Editing a minibinder against YclJ

The target is the uncharacterized transcriptional regulatory protein YclJ from Bacillus subtilis.

Target sequence: MKILMIEDNVSVCTMTEMFFFKEGFEAEFVHDGLEGYQRFTEENWDLIILDIMLPSMDGVTICRKIRETSTVPIIMLTAKDTESDQVIGFEMGADDYVTKPFSPLTLVARIKAVIRRYKATGKAVIDEDMIETECFTINKKTREVLLNGEPVENLTPKEFDLLYYLVQNPRQVFSREQLLEQVWGYQFYGDERTVDVHIKRLRKKLASEDKPFLYTVWGVGYKFDED

Starting minibinder: SVEKYERQLLELDAQRKDAAEFFAAYADVMSEKQIAAEQGDTGPGAMSDQDKEDLKAMTARFRKFKRAYKADRKEVFKKYKAALAAQ

All structures and outcomes here are computed predictions, and none has been checked by experiment.

Is the binder predicted to bind worse after P44E and A57Q than the starting design does? No, about the same. Binder position 44 lies in a loop and makes no lasting target contact as either residue. On helix 2, Q57 rests against the target's F21 just as the alanine does, so the longer side chain seems to add little. The start remains the running best.

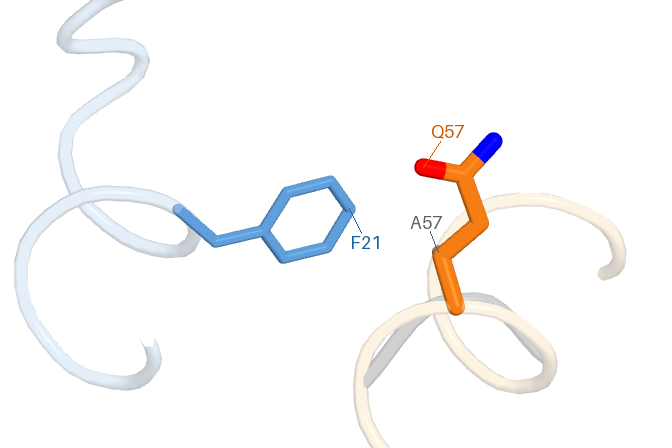
A57Q beside target F21, with the old side chain gray, the new one orange and the target's residues blue. Only one of the repeated predictions is pictured each time, with dashes for its possible hydrogen bonds; the description keeps to bonds found in a majority of the models.

Is predicted binding worse or better with Q15N and D72E? Better, and this becomes the running best. On helix 1, the shorter N15 keeps the contact with target M15. On helix 2, D72 hydrogen-bonds to target S11 and its backbone, whereas E72 bonds to both N9 and S11. Binder A68 and Y69 lose their backbone hydrogen bonds to S11, and A68 lies against it instead. Glutamate's longer reach may help, but this round cannot separate the two edits.

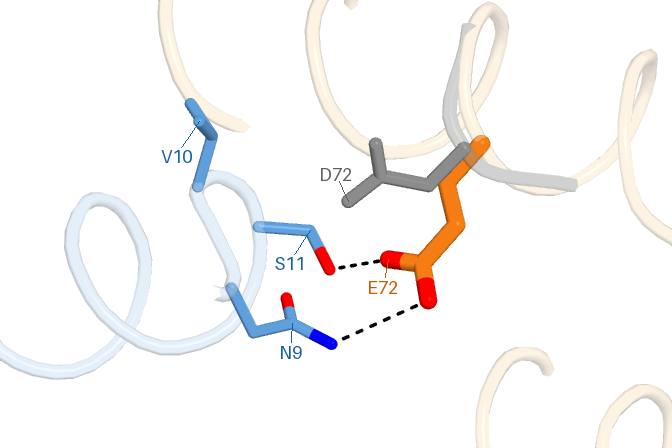
D72E with target N9, V10 and S11.

Is modelled binding gained or reduced with D18I? Gained, slightly, and the edit is kept. The aspartate on helix 1 has no stable partner, while isoleucine settles against the target's M15 and F19. A nonpolar side chain probably suits these greasy neighbours better than a charge does.

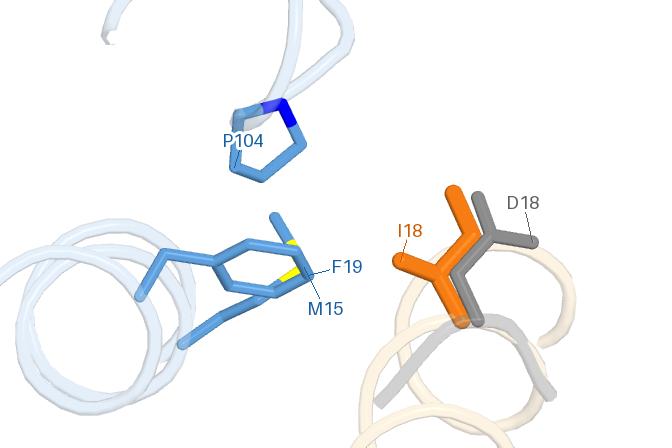
D18I with target M15, F19 and P104.

Is a binder with A19Y and M58Y expected to bind worse than the running best? Yes, far worse, so neither edit stays. Beforehand, A19 on helix 1 touches target M18, and M58 on helix 2 fits among target M18, F21 and K22. With both tyrosines, the binder cannot be placed reliably on the target. The rings may be too bulky for this space, though either could be responsible.

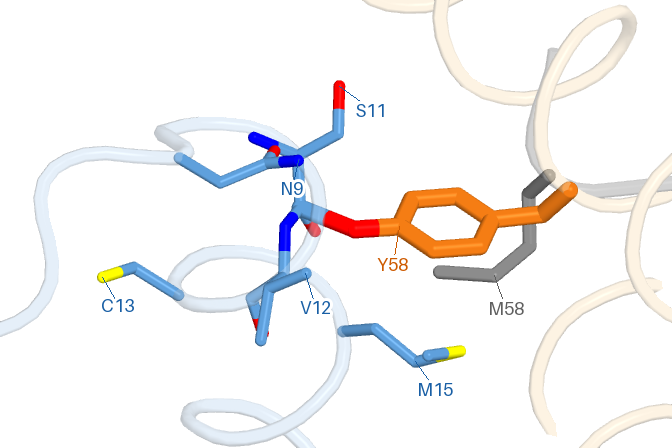
M58Y with target N9, S11, V12, C13 and M15, the old binder overlaid on the new pose.

Is computed binding worse or better with A57G? Neither; it is about unchanged, and A57 stays. Without alanine's methyl group, this helix 2 position only grazes target F21, and binder D54 also loses its contact with that ring. These contacts appear to contribute little.

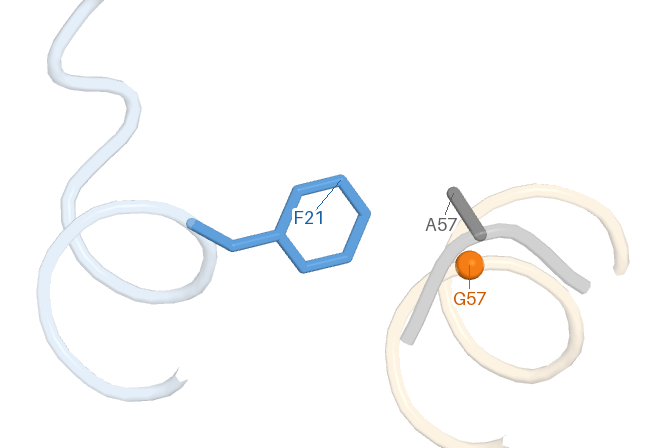
A57G beside target F21.

Is predicted binding gained or reduced with E72H? Neither; it is much the same, and the running best keeps E72. Histidine hydrogen-bonds to target N9 and S11 as glutamate does, which suggests that reaching these partners matters more than carrying a negative charge.

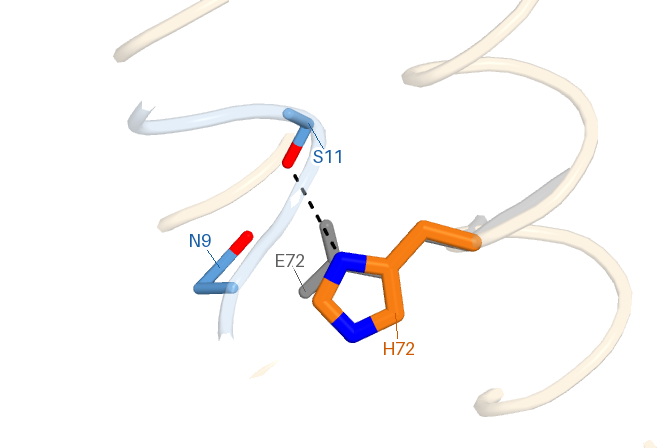
E72H with target N9 and S11.

Is the binder predicted to bind worse after I18S? Yes, worse, and the edit is dropped. Isoleucine lies against target M15 and F19, but the small, polar serine only brushes F19 and P104. Together with the aspartate result, this points to a preference for nonpolar bulk at binder position 18.

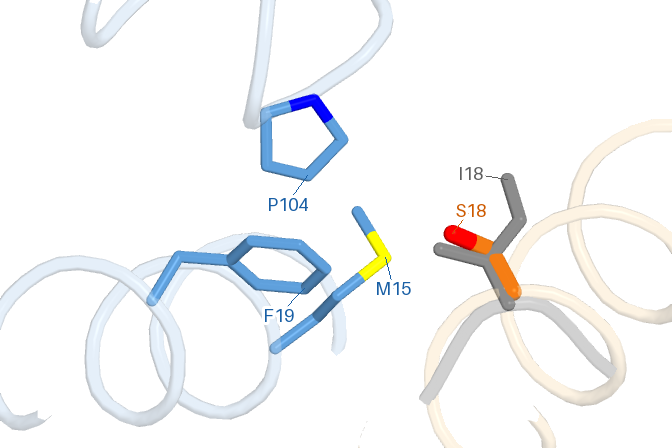
I18S with target M15, F19 and P104.

Is modelled binding worse or better with N15F and M58V? Worse, so the running best stands. The binder sits differently on the target. F15 loses the asparagine's contact with target M15, and V58 only skims target M18, where methionine reaches M18, F21 and K22. Valine may be too short, but the paired edits and altered pose leave the cause open.

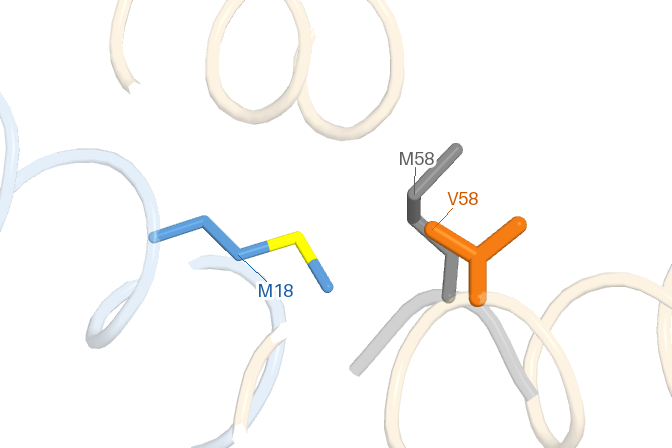
M58V beside target M18, the old binder overlaid on the new pose.

Is binding expected to be gained or reduced with E11F? Neither; it hardly changes, and E11 stays. The glutamate on helix 1 touches target P101, and phenylalanine adds target V12 and K100. Meanwhile, binder I18 trades target M15 for P104. Touching more of the target does not by itself improve the prediction.

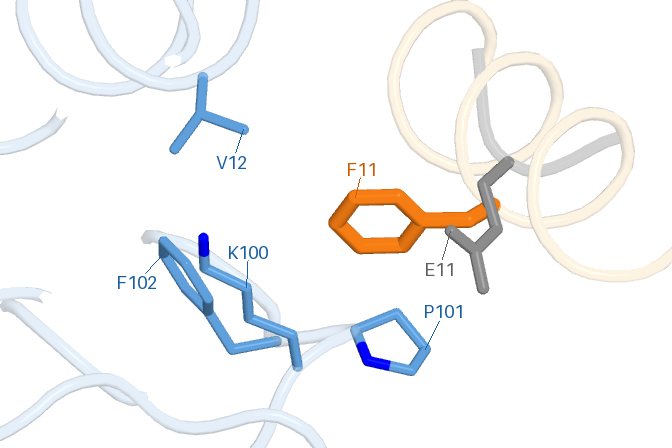
E11F with target V12, K100, P101 and F102.

Is the binder computed to bind worse after F65L than the running best does? Yes, far worse, so F65 is retained. Its ring on helix 2 lies across target S11, T14 and M15, and with leucine there is no dependable bound arrangement. Since leucine is also hydrophobic, the ring's size and flat shape are likely what matter.

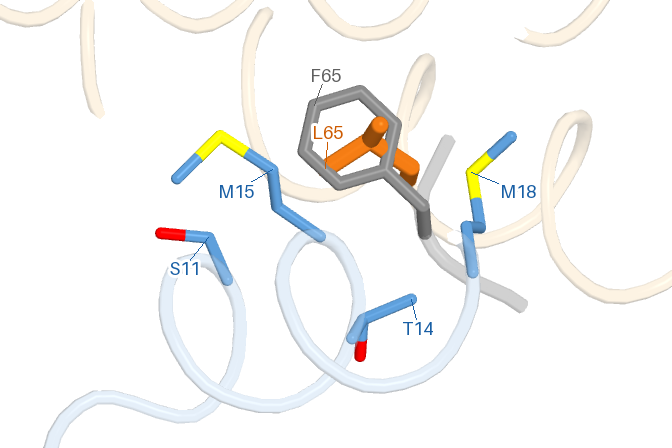
F65L with target S11, T14, M15 and M18.

Is predicted binding worse or better with N15G and F62V? Far worse, and both are discarded. Glycine keeps only a trace of the asparagine's contact with target M15. On helix 2, V62 still meets target M18, as the phenylalanine does. Binder F65 now reaches M18 too, while binder M58 loses target K22. Both edits remove bulk, and glycine may loosen helix 1, but this round does not show which costs more.

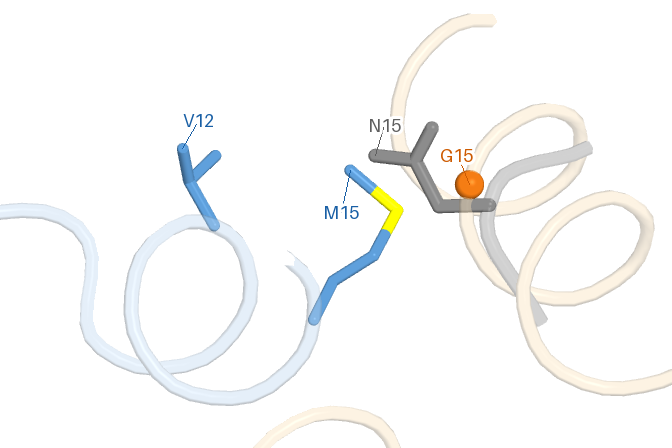
N15G with target V12 and M15.

Is modelled binding gained or reduced with F22L? Greatly reduced, so F22 stays. Leucine on helix 1 touches the same target residues, M18, F19 and K22, but contacts shift elsewhere. Binder I18, Y26 and F65 lose target M15, K22 and S11, respectively. Binder L10 and E11 pick up target Y189, and binder R7 approaches the like-charged target K80. The aromatic ring may be needed to seat the whole binder.

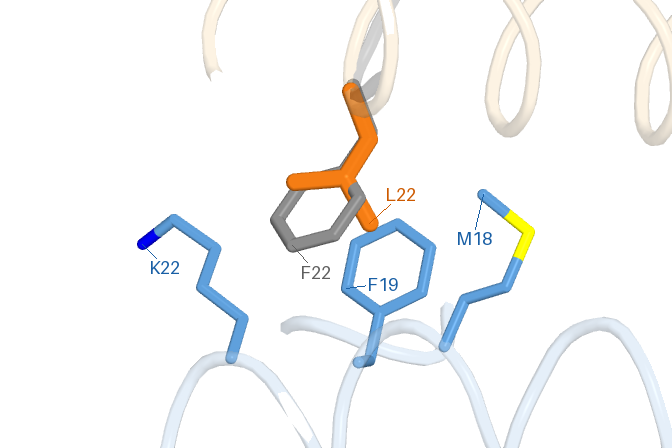
F22L with target M18, F19 and K22, the old binder overlaid on the new pose.

Is a binder with D54Y and A57V expected to bind worse than the running best? Yes, far worse, and neither is carried forward. Both helix 2 positions touch target F21 before and after, so the contacts do not explain the drop.

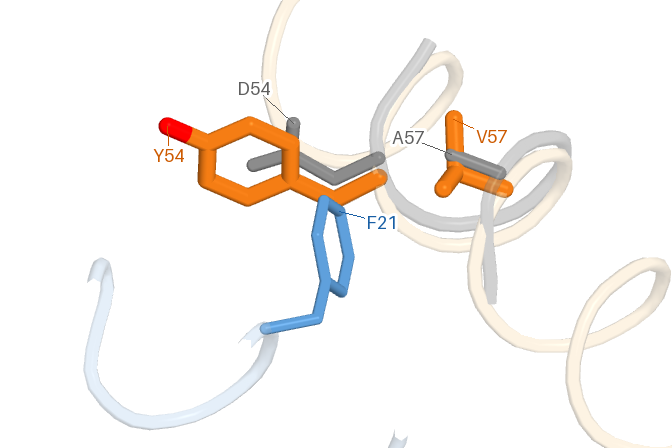
D54Y and A57V beside target F21.

Is computed binding worse or better with A57W and E72Y? Far worse, leaving the running best in place. Tryptophan adds target E17 to the alanine's contact with F21. Tyrosine leans on target N9, giving up the glutamate's hydrogen bonds to N9 and S11. Among other shifts, binder M58 loses target F21, and binder Y26 loses target K22. Crowding near F21, the missing hydrogen bonds or both could be to blame.

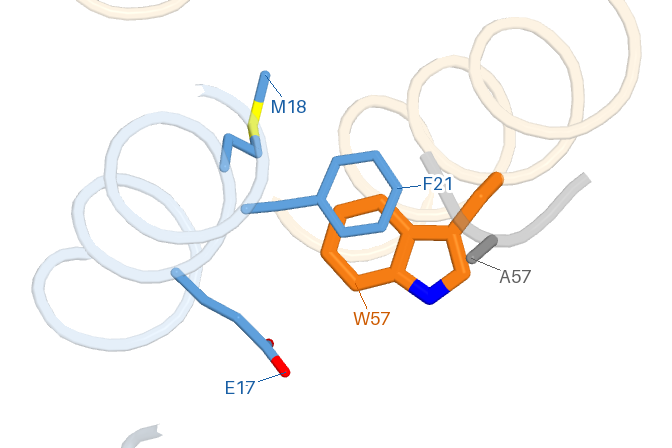
A57W with target E17, M18 and F21.

Is predicted binding gained or reduced with Y69N and E72S? Reduced, and the pair is set aside. On helix 2, N69 hydrogen-bonds to target S11, which the tyrosine scarcely reaches. S72, however, loses the bonds to target N9 and S11. Binder F65 and A68 also slip off S11, and binder I18 off target M15. The new bond apparently cannot make up for these losses, though neither edit is tested alone.

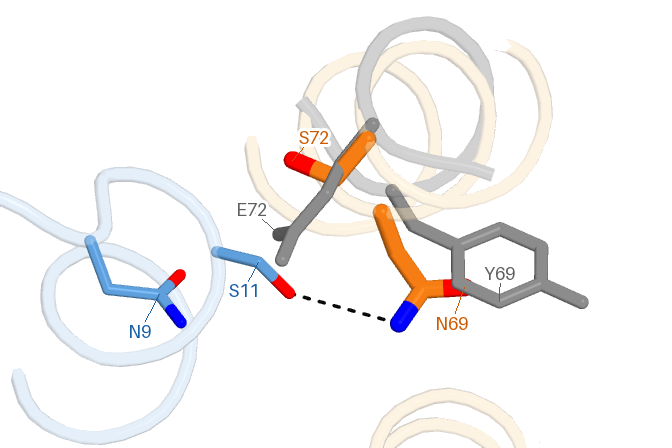
E72S and Y69N with target N9 and S11.

Is the binder predicted to bind worse after A14R than the running best does? No, slightly better, and the edit is kept. The alanine on helix 1 makes no consistent target contact, while arginine hydrogen-bonds to the backbone of target F102. Its length probably lets it reach a loop that alanine cannot.

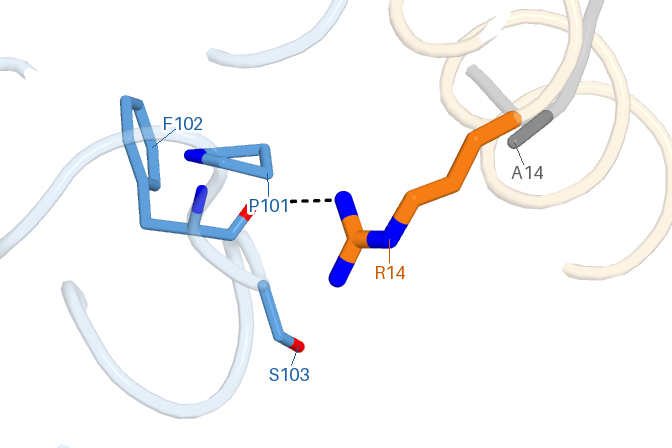
A14R with target P101, F102 and S103.

Which design is best overall? The one carrying A14R, Q15N, D18I and D72E. It is predicted to bind far better than the start, with a confidently modelled interface.

Final sequence: SVEKYERQLLELDRNRKIAAEFFAAYADVMSEKQIAAEQGDTGPGAMSDQDKEDLKAMTARFRKFKRAYKAERKEVFKKYKAALAAQ

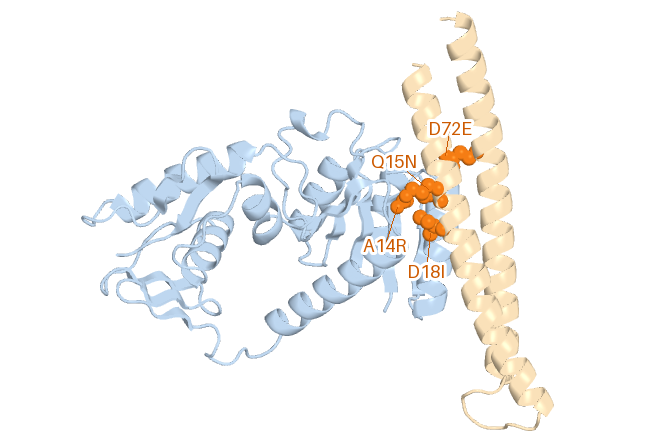
The whole final complex, with the target pale blue, the binder pale orange and the side chains that differ from the start as orange spheres.

What does this target want from a binder? The predictions favor close nonpolar packing over the target's T14, M15, M18, F19 and F21. The clearest needs are the binder's F22 and F65, where even leucine is a poor substitute. A hydrophobic residue such as isoleucine at binder position 18 adds a little. Binder N15, M58 and F62 complete this patch, although they are only ever edited in pairs.

Around that core, the predictions favor polar side chains long enough to reach their partners: glutamate or histidine at binder position 72 for target N9 and S11, and arginine at binder position 14 for the backbone of target F102. Binder R61 and K64 form salt bridges with target E17, but no round tests their worth.

The predictions argue against shrinking the core side chains, and against paired edits that put larger residues around target M18 and F21 or give up the hydrogen bonds from binder position 72. Binder position 57 accepts alanine, glycine or glutamine, and a phenylalanine at binder position 11 brings more contact but no predicted gain.